Researcher: A tryptophan on one strand of the target lies against this nanobody's CDR3. The target is the HTH TFE/IIEalpha-type domain of transcription factor E from Methanococcoides burtonii.

Target sequence: NDPVVRGYLLQLIGEEGIEMIENMPEGEVTDEQIAEASGVMLNIVRRTLFIMNENNLAVCRRERDSSSGWLTYLWQLDLSDIE

Starting nanobody: QVQLVESGGGLVQAGGSLRLSCAASGLTLSLYLMAWFRRAPGKEREFVAAIEWSDGSTYYADSVKGRFTISRDHAKNTVSLQMNSLRPEDTAVYYCAALLLGFTANVLDPDDYEYWGQGTRVTVSA

A model of the two together, with the target as the first chain:
């Protein structure tokens, strides 16, 4: 909403990153759920989440099922520092 | 530029041992899970073993448990696969691969791996 915050985010994650954030589901979600909900391509979602995590704007929680080989990462935005 | 280069393949008799090595460059390895896959003639790529670079957690296919050991060397940026008690059915081209951690993925699924080496051939004779 804040033009300064939007400008910062635009420079950091681009227009598609903004699209991702604006359409991201509430709560903890997988990268695939984010891509489906936002319409942003999965590779862009992943790059955006990585960038945001490096800047403390997103966090994830890991679930590991070693018997099946599945690694699940549940992502959530943390925009408190820039609001 | 990412490069994964395998070495150590060759011809060995059943019951023998080989050690494969994968040299990685151009990656921040702490962000990756490193794995070995193999492809036997006429078959699809099959998961063999993997190790998470950062914490050393390992994964093994049931067919190789107890015979193969995956390890990492932080100083050399290499991942190794010690293959003991080799059998003719272990004959395959072995590939090193890297999977970026942080996103939902199946360690066993080759389609989830971003980078691949060219492979090193292992032949186990009867």
């Amino acid at each position: 909403n804040d033009p300064v915050v939007r400008g910062y985010l635009l420079q950091l994650i681009g227009e598609e990153g903004i699209e991702m954030i604006e359409n991201m589901p509430e709560g903890e979600v997988t990268d695939e759920q984010i891509a489906e909900a936002s319409g942003v391509m999965l590779n862009i979602v992943r790059r955006t989440l990585f960038i945001m995590n490096e800047n403390n704007l997103a966090v994830c929680r890991r679930e590991r099922d070693s018997s099946s080989g599945w690694l699940t990462y549940l992502w959530q935005l943390d925009l408190s520092d820039i609001e | 530029q990412v490069q994964l280069v395998e070495s150590g393949g060759g011809l060995v008799q059943a019951g023998g041992s080989l050690r494969l090595s994968c040299a990685a460059s151009g990656l921040t390895l702490s962000l990756y899970l490193m794995a070995w896959f193999r492809r036997a003639p006429g078959k699809e790529r099959e998961f063999v073993a993997a190790i998470e670079w950062s914490d050393g957690s390992t994964y093994y296919a049931d067919s190789v448990k107890g015979r193969f050991t995956i390890s990492r060397d932080h100083a050399k940026n290499t991942v190794s696969l010690q293959m003991n008690s080799l059998r003719p059915e272990d004959t395959a081209v072995y590939y090193c691969a890297a999977l970026l951690l942080g996103f939902t993925a199946n360690v066993l699924d080759p389609d989830d791996y971003e980078y691949w080496g060219q492979g090193t051939r292992v032949t186990v004779s009867a």

Numbering runs sequentially along each chain, without an antibody scheme. How do the two meet?

Modeller: CDR3 runs along that tryptophan, W70, hydrogen bonding to the target backbone at G69, L71 and Y73. In CDR2, E52 forms a salt bridge with target R62. All structures and binding effects here are computed, and only experiments could confirm them.

Researcher: What about changing the binder's L to K at position 31, M to I at 34 and G to M at 102?

Modeller: Predicted affinity rises sharply, and this becomes the working design. G102 offers only a backbone hydrogen bond to target W75; M102 keeps it and rests against target F50, N53 and W75. Positions 31 and 34 make no steady contact, so methionine covering the aromatic patch is the likeliest cause, though it isn't isolated.

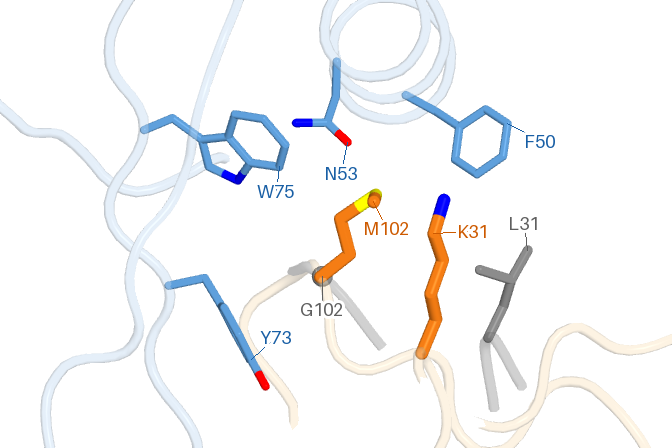
G to M at position 102 and L to K at 31, with old side chains gray, new ones orange, and target F50, N53, Y73 and W75 blue. These views use one predicted model apiece and draw its polar contacts as dashes; the discussion ignores those that don't recur across predictions.

Researcher: And K to L at position 31, M to G at 102 and E to D at 114?

Modeller: That mutant ranks far lower. Glycine gives up methionine's packing, while positions 31 and 114 have no lasting contact either way. I34 is still present, which again points toward M102.

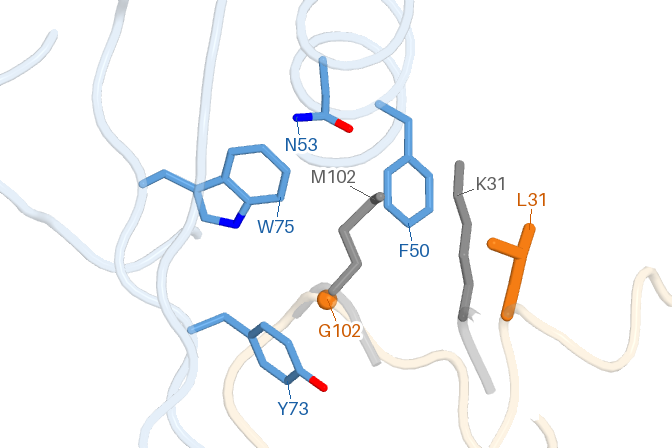
M to G at position 102 and K to L at 31, with target F50, N53 and W75.

Researcher: M to F at position 102, with V to S at 107?

Modeller: The pair is expected to hurt badly, and no reliable pose emerges. Rigid phenylalanine may not fit where methionine bends, or serine may poorly replace valine against target L71.

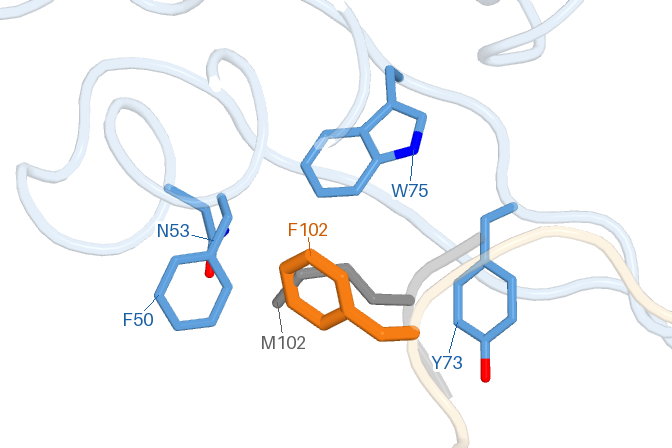
M to F at position 102, near target F50, Y73 and W75.

Researcher: How about F to I at position 103, T to I at 104 and L to T at 108?

Modeller: Predicted affinity falls steeply, and the binder's placement becomes uncertain. In the working design, F103 lies against target D31, R46, L49 and W75, and T104 hydrogen bonds to the backbone of target Y73. Isoleucine lacks the hydroxyl for that bond, one possible cause among these substitutions.

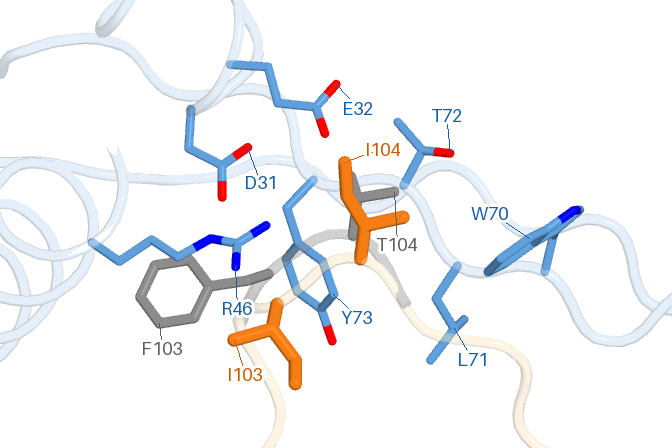
T to I at position 104 and F to I at 103, with target D31, R46, W70 and Y73.

Researcher: M to F at position 102, A to L at 105 and N to D at 106?

Modeller: This ranks far lower, with no trustworthy pose to inspect. A105 normally pairs its backbone with target L71, and N106 leans on target W70. Added bulk or charge might disturb that pairing, but F102 could also be responsible.

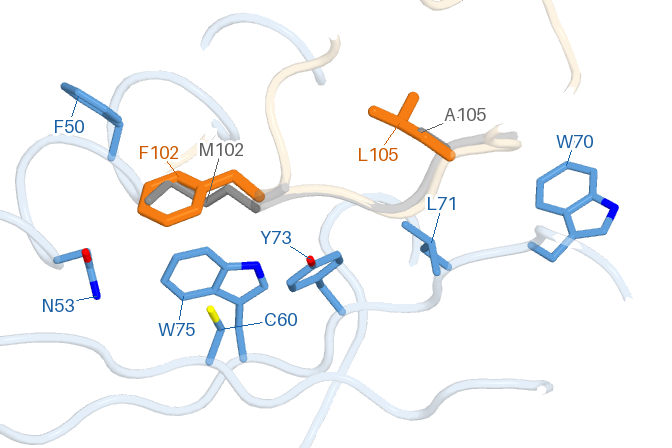
M to F at position 102 and A to L at 105, with target F50, W70, L71 and W75.

Researcher: What of M to V at position 102 with A to D at 105?

Modeller: The modelled interaction gets much weaker, and its geometry is unresolved. Valine may fall short of the aromatic patch, or aspartate may sit poorly beside target L71.

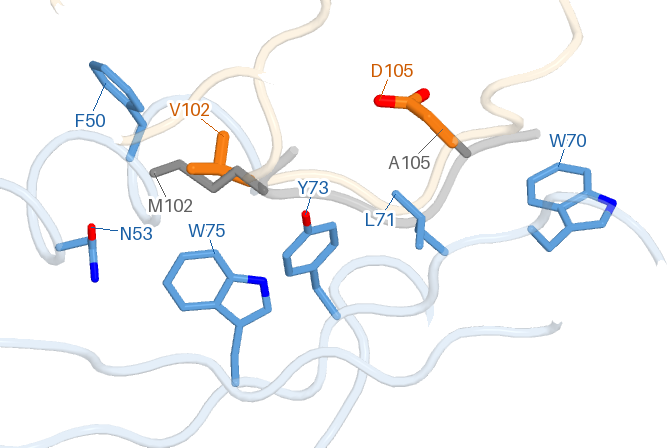
M to V at position 102 and A to D at 105, with target F50, L71 and W75.

Researcher: F to N at position 103 and L to F at 108?

Modeller: The mutant ranks higher and becomes the working design. N103 keeps only target R46 of phenylalanine's partners, and M102 loses its backbone bond to target W75. However, F108 settles onto target S68 and G69, which leucine only grazed, and CDR2 gains contacts with target R64 and S66. A flat ring plausibly suits that loop of small residues, though neither substitution can be credited alone.

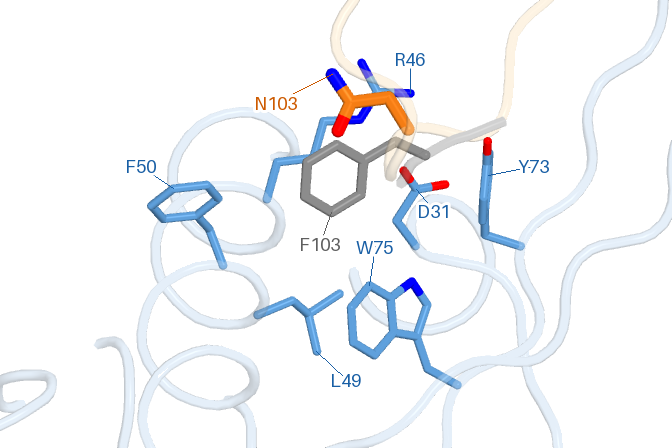
F to N at position 103, with target D31, R46, L49 and W75.

Researcher: Then K to L at position 31, T to S at 104 and F to L at 108?

Modeller: Predicted affinity drops a long way. K31 by now forms a salt bridge with target E54, which leucine cannot make. S104 keeps the bond to target Y73 but, lacking threonine's methyl group, loses the packing against target W70 and T72. L108 lets go of target S68. Any of these losses could matter.

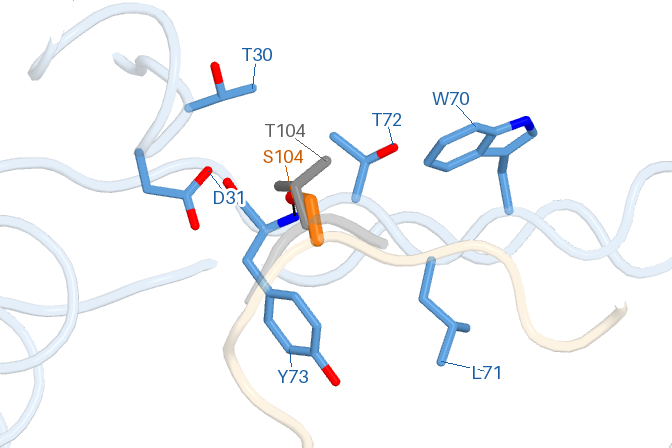
T to S at position 104, with target D31, W70, T72 and Y73.

Researcher: L to K at position 100 alone?

Modeller: It is expected to help slightly, and joins the working design. Either side chain lies against target F50, lysine presumably through its hydrocarbon stem. M102 shifts from target F50 toward Y73, but no new salt bridge appears, and the contacts don't clearly explain the small gain.

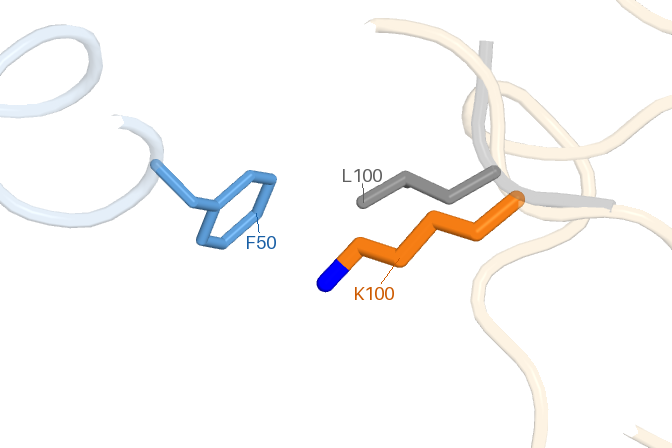
L to K at position 100, beside target F50.

Researcher: What happens with E to W at position 52 and D to R at 55?

Modeller: The modelled interaction weakens greatly, leaving no dependable pose. Both acids form salt bridges with target R62 in the working design. Removing them and adding a positive charge probably spoils that match.

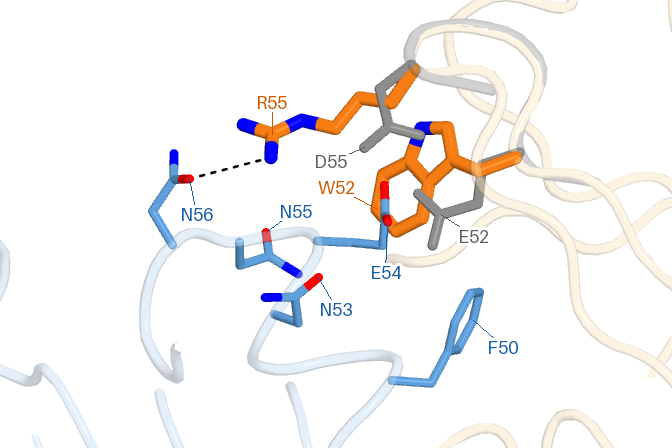
E to W at position 52 and D to R at 55, with the old binder overlaid on the new pose and target F50, N53 and E54 drawn.

Researcher: E to Y at position 52, T to M at 104 and F to T at 108?

Modeller: It ranks much lower and cannot be placed with confidence. The acid facing target R62, the hydroxyl facing Y73 and the ring on the target's S67 to G69 loop all go together, so their effects can't be separated.

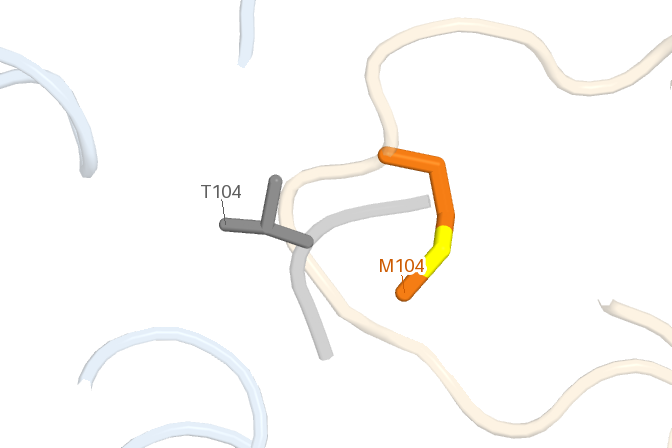
T to M at position 104, with the old binder overlaid on the new pose and no target residue near enough to draw.

Researcher: And just T to V at position 104?

Modeller: Predicted affinity falls sharply, and the pose becomes uncertain. Valine is almost threonine's shape, with a methyl replacing the hydroxyl. That suggests the hydroxyl's bond to the backbone of target Y73 anchors CDR3.

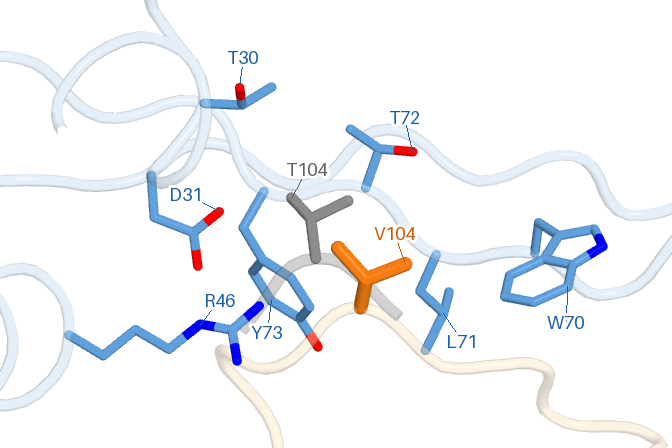
T to V at position 104, with target D31, R46, W70 and Y73.

Researcher: I to M at position 34, N to L at 103 and F to I at 108?

Modeller: Together they are expected to hurt considerably. L103 adds contact with target F50, but I108 only brushes the loop that phenylalanine covered, and binder K31 loses target F50 and E54. Position 34 still has no steady contact. The losses apparently outweigh the added packing.

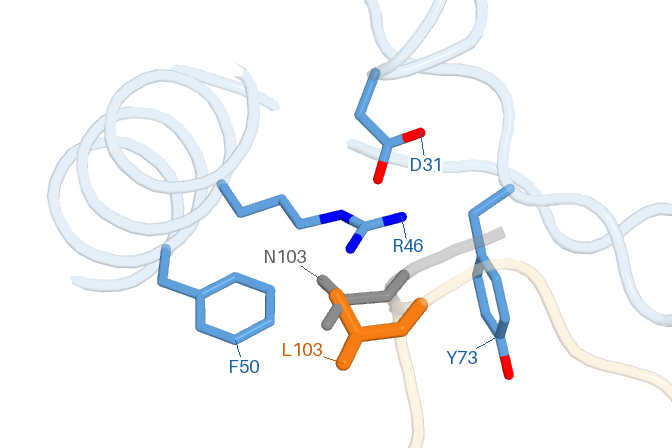
N to L at position 103, with target D31, R46, F50 and Y73.

Researcher: What does M to V at position 102 do by itself?

Modeller: The mutant ranks far lower. Methionine lies against target N53, Y73 and W75, with a backbone bond to Y73. Valine loses that bond and only skims the surface, so a short, branched side chain seems to lack the reach.

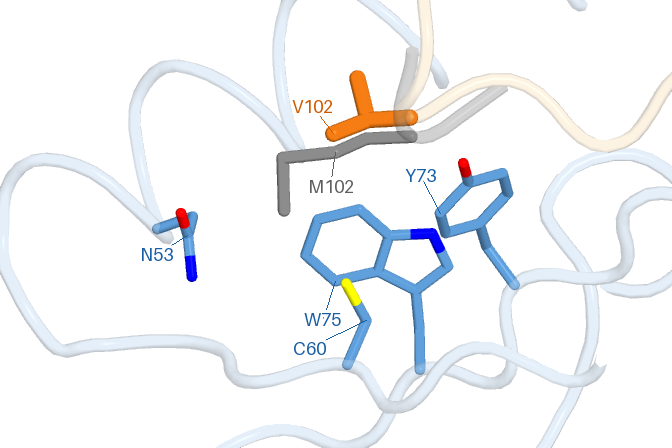
M to V at position 102, with target N53, C60, Y73 and W75.

Researcher: E to D at position 52, S to Q at 57 and F to Y at 108?

Modeller: The modelled interaction gets weaker. D52 pairs with both target R62 and R64, and Y108 hydrogen bonds to the backbone of target S66. Against that, Q57 trades a hydrogen bond to target R64 for packing, while binder K31 and Y59 lose some packing. These mixed changes don't clearly explain the decline.

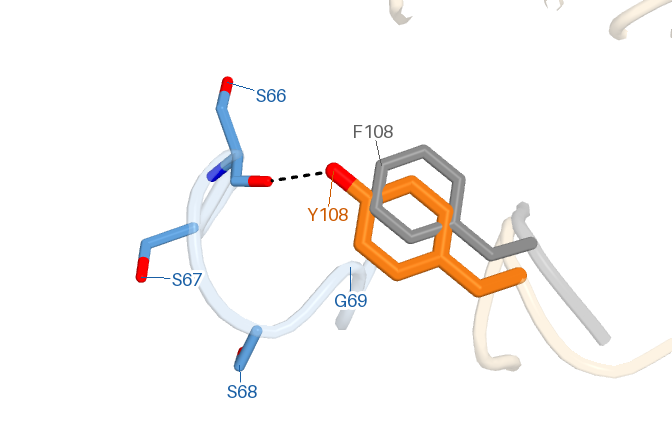
F to Y at position 108, with target S66, S67, S68 and G69.

Researcher: Which design comes out best overall?

Modeller: The working design carrying K31, I34, K100, M102, N103 and F108, which ranks far above the start.

Its sequence: QVQLVESGGGLVQAGGSLRLSCAASGLTLSKYLIAWFRRAPGKEREFVAAIEWSDGSTYYADSVKGRFTISRDHAKNTVSLQMNSLRPEDTAVYYCAALKLMNTANVFDPDDYEYWGQGTRVTVSA

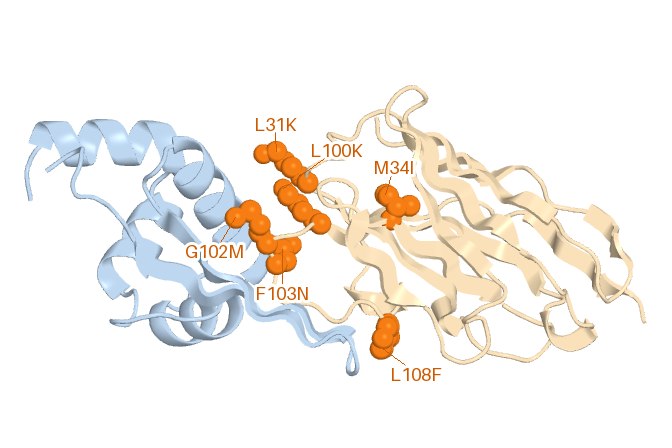
The whole final complex, with the target pale blue, the binder pale orange and side chains that differ from the start as orange spheres.

Researcher: So what does this target want from a binder?

Modeller: The predictions favor a CDR3 whose backbone, at A105 and V107, pairs with target L71 and G69. Single substitutions give the clearest support to threonine at 104, with its hydroxyl toward the target's Y73 backbone, and long, flexible methionine at 102 against target N53, Y73 and W75. Lysine at 100 is slightly preferred to leucine.

Combined substitutions suggest, less firmly, phenylalanine at 108 on the serine-rich loop together with asparagine at 103, acids at 52 and 55 facing target R62, and lysine at 31 near target E54. The predictions disfavor shortening 102 or removing the hydroxyl at 104, and they suggest caution about stripping the CDR2 acids or adding bulk or charge at 105 and 106.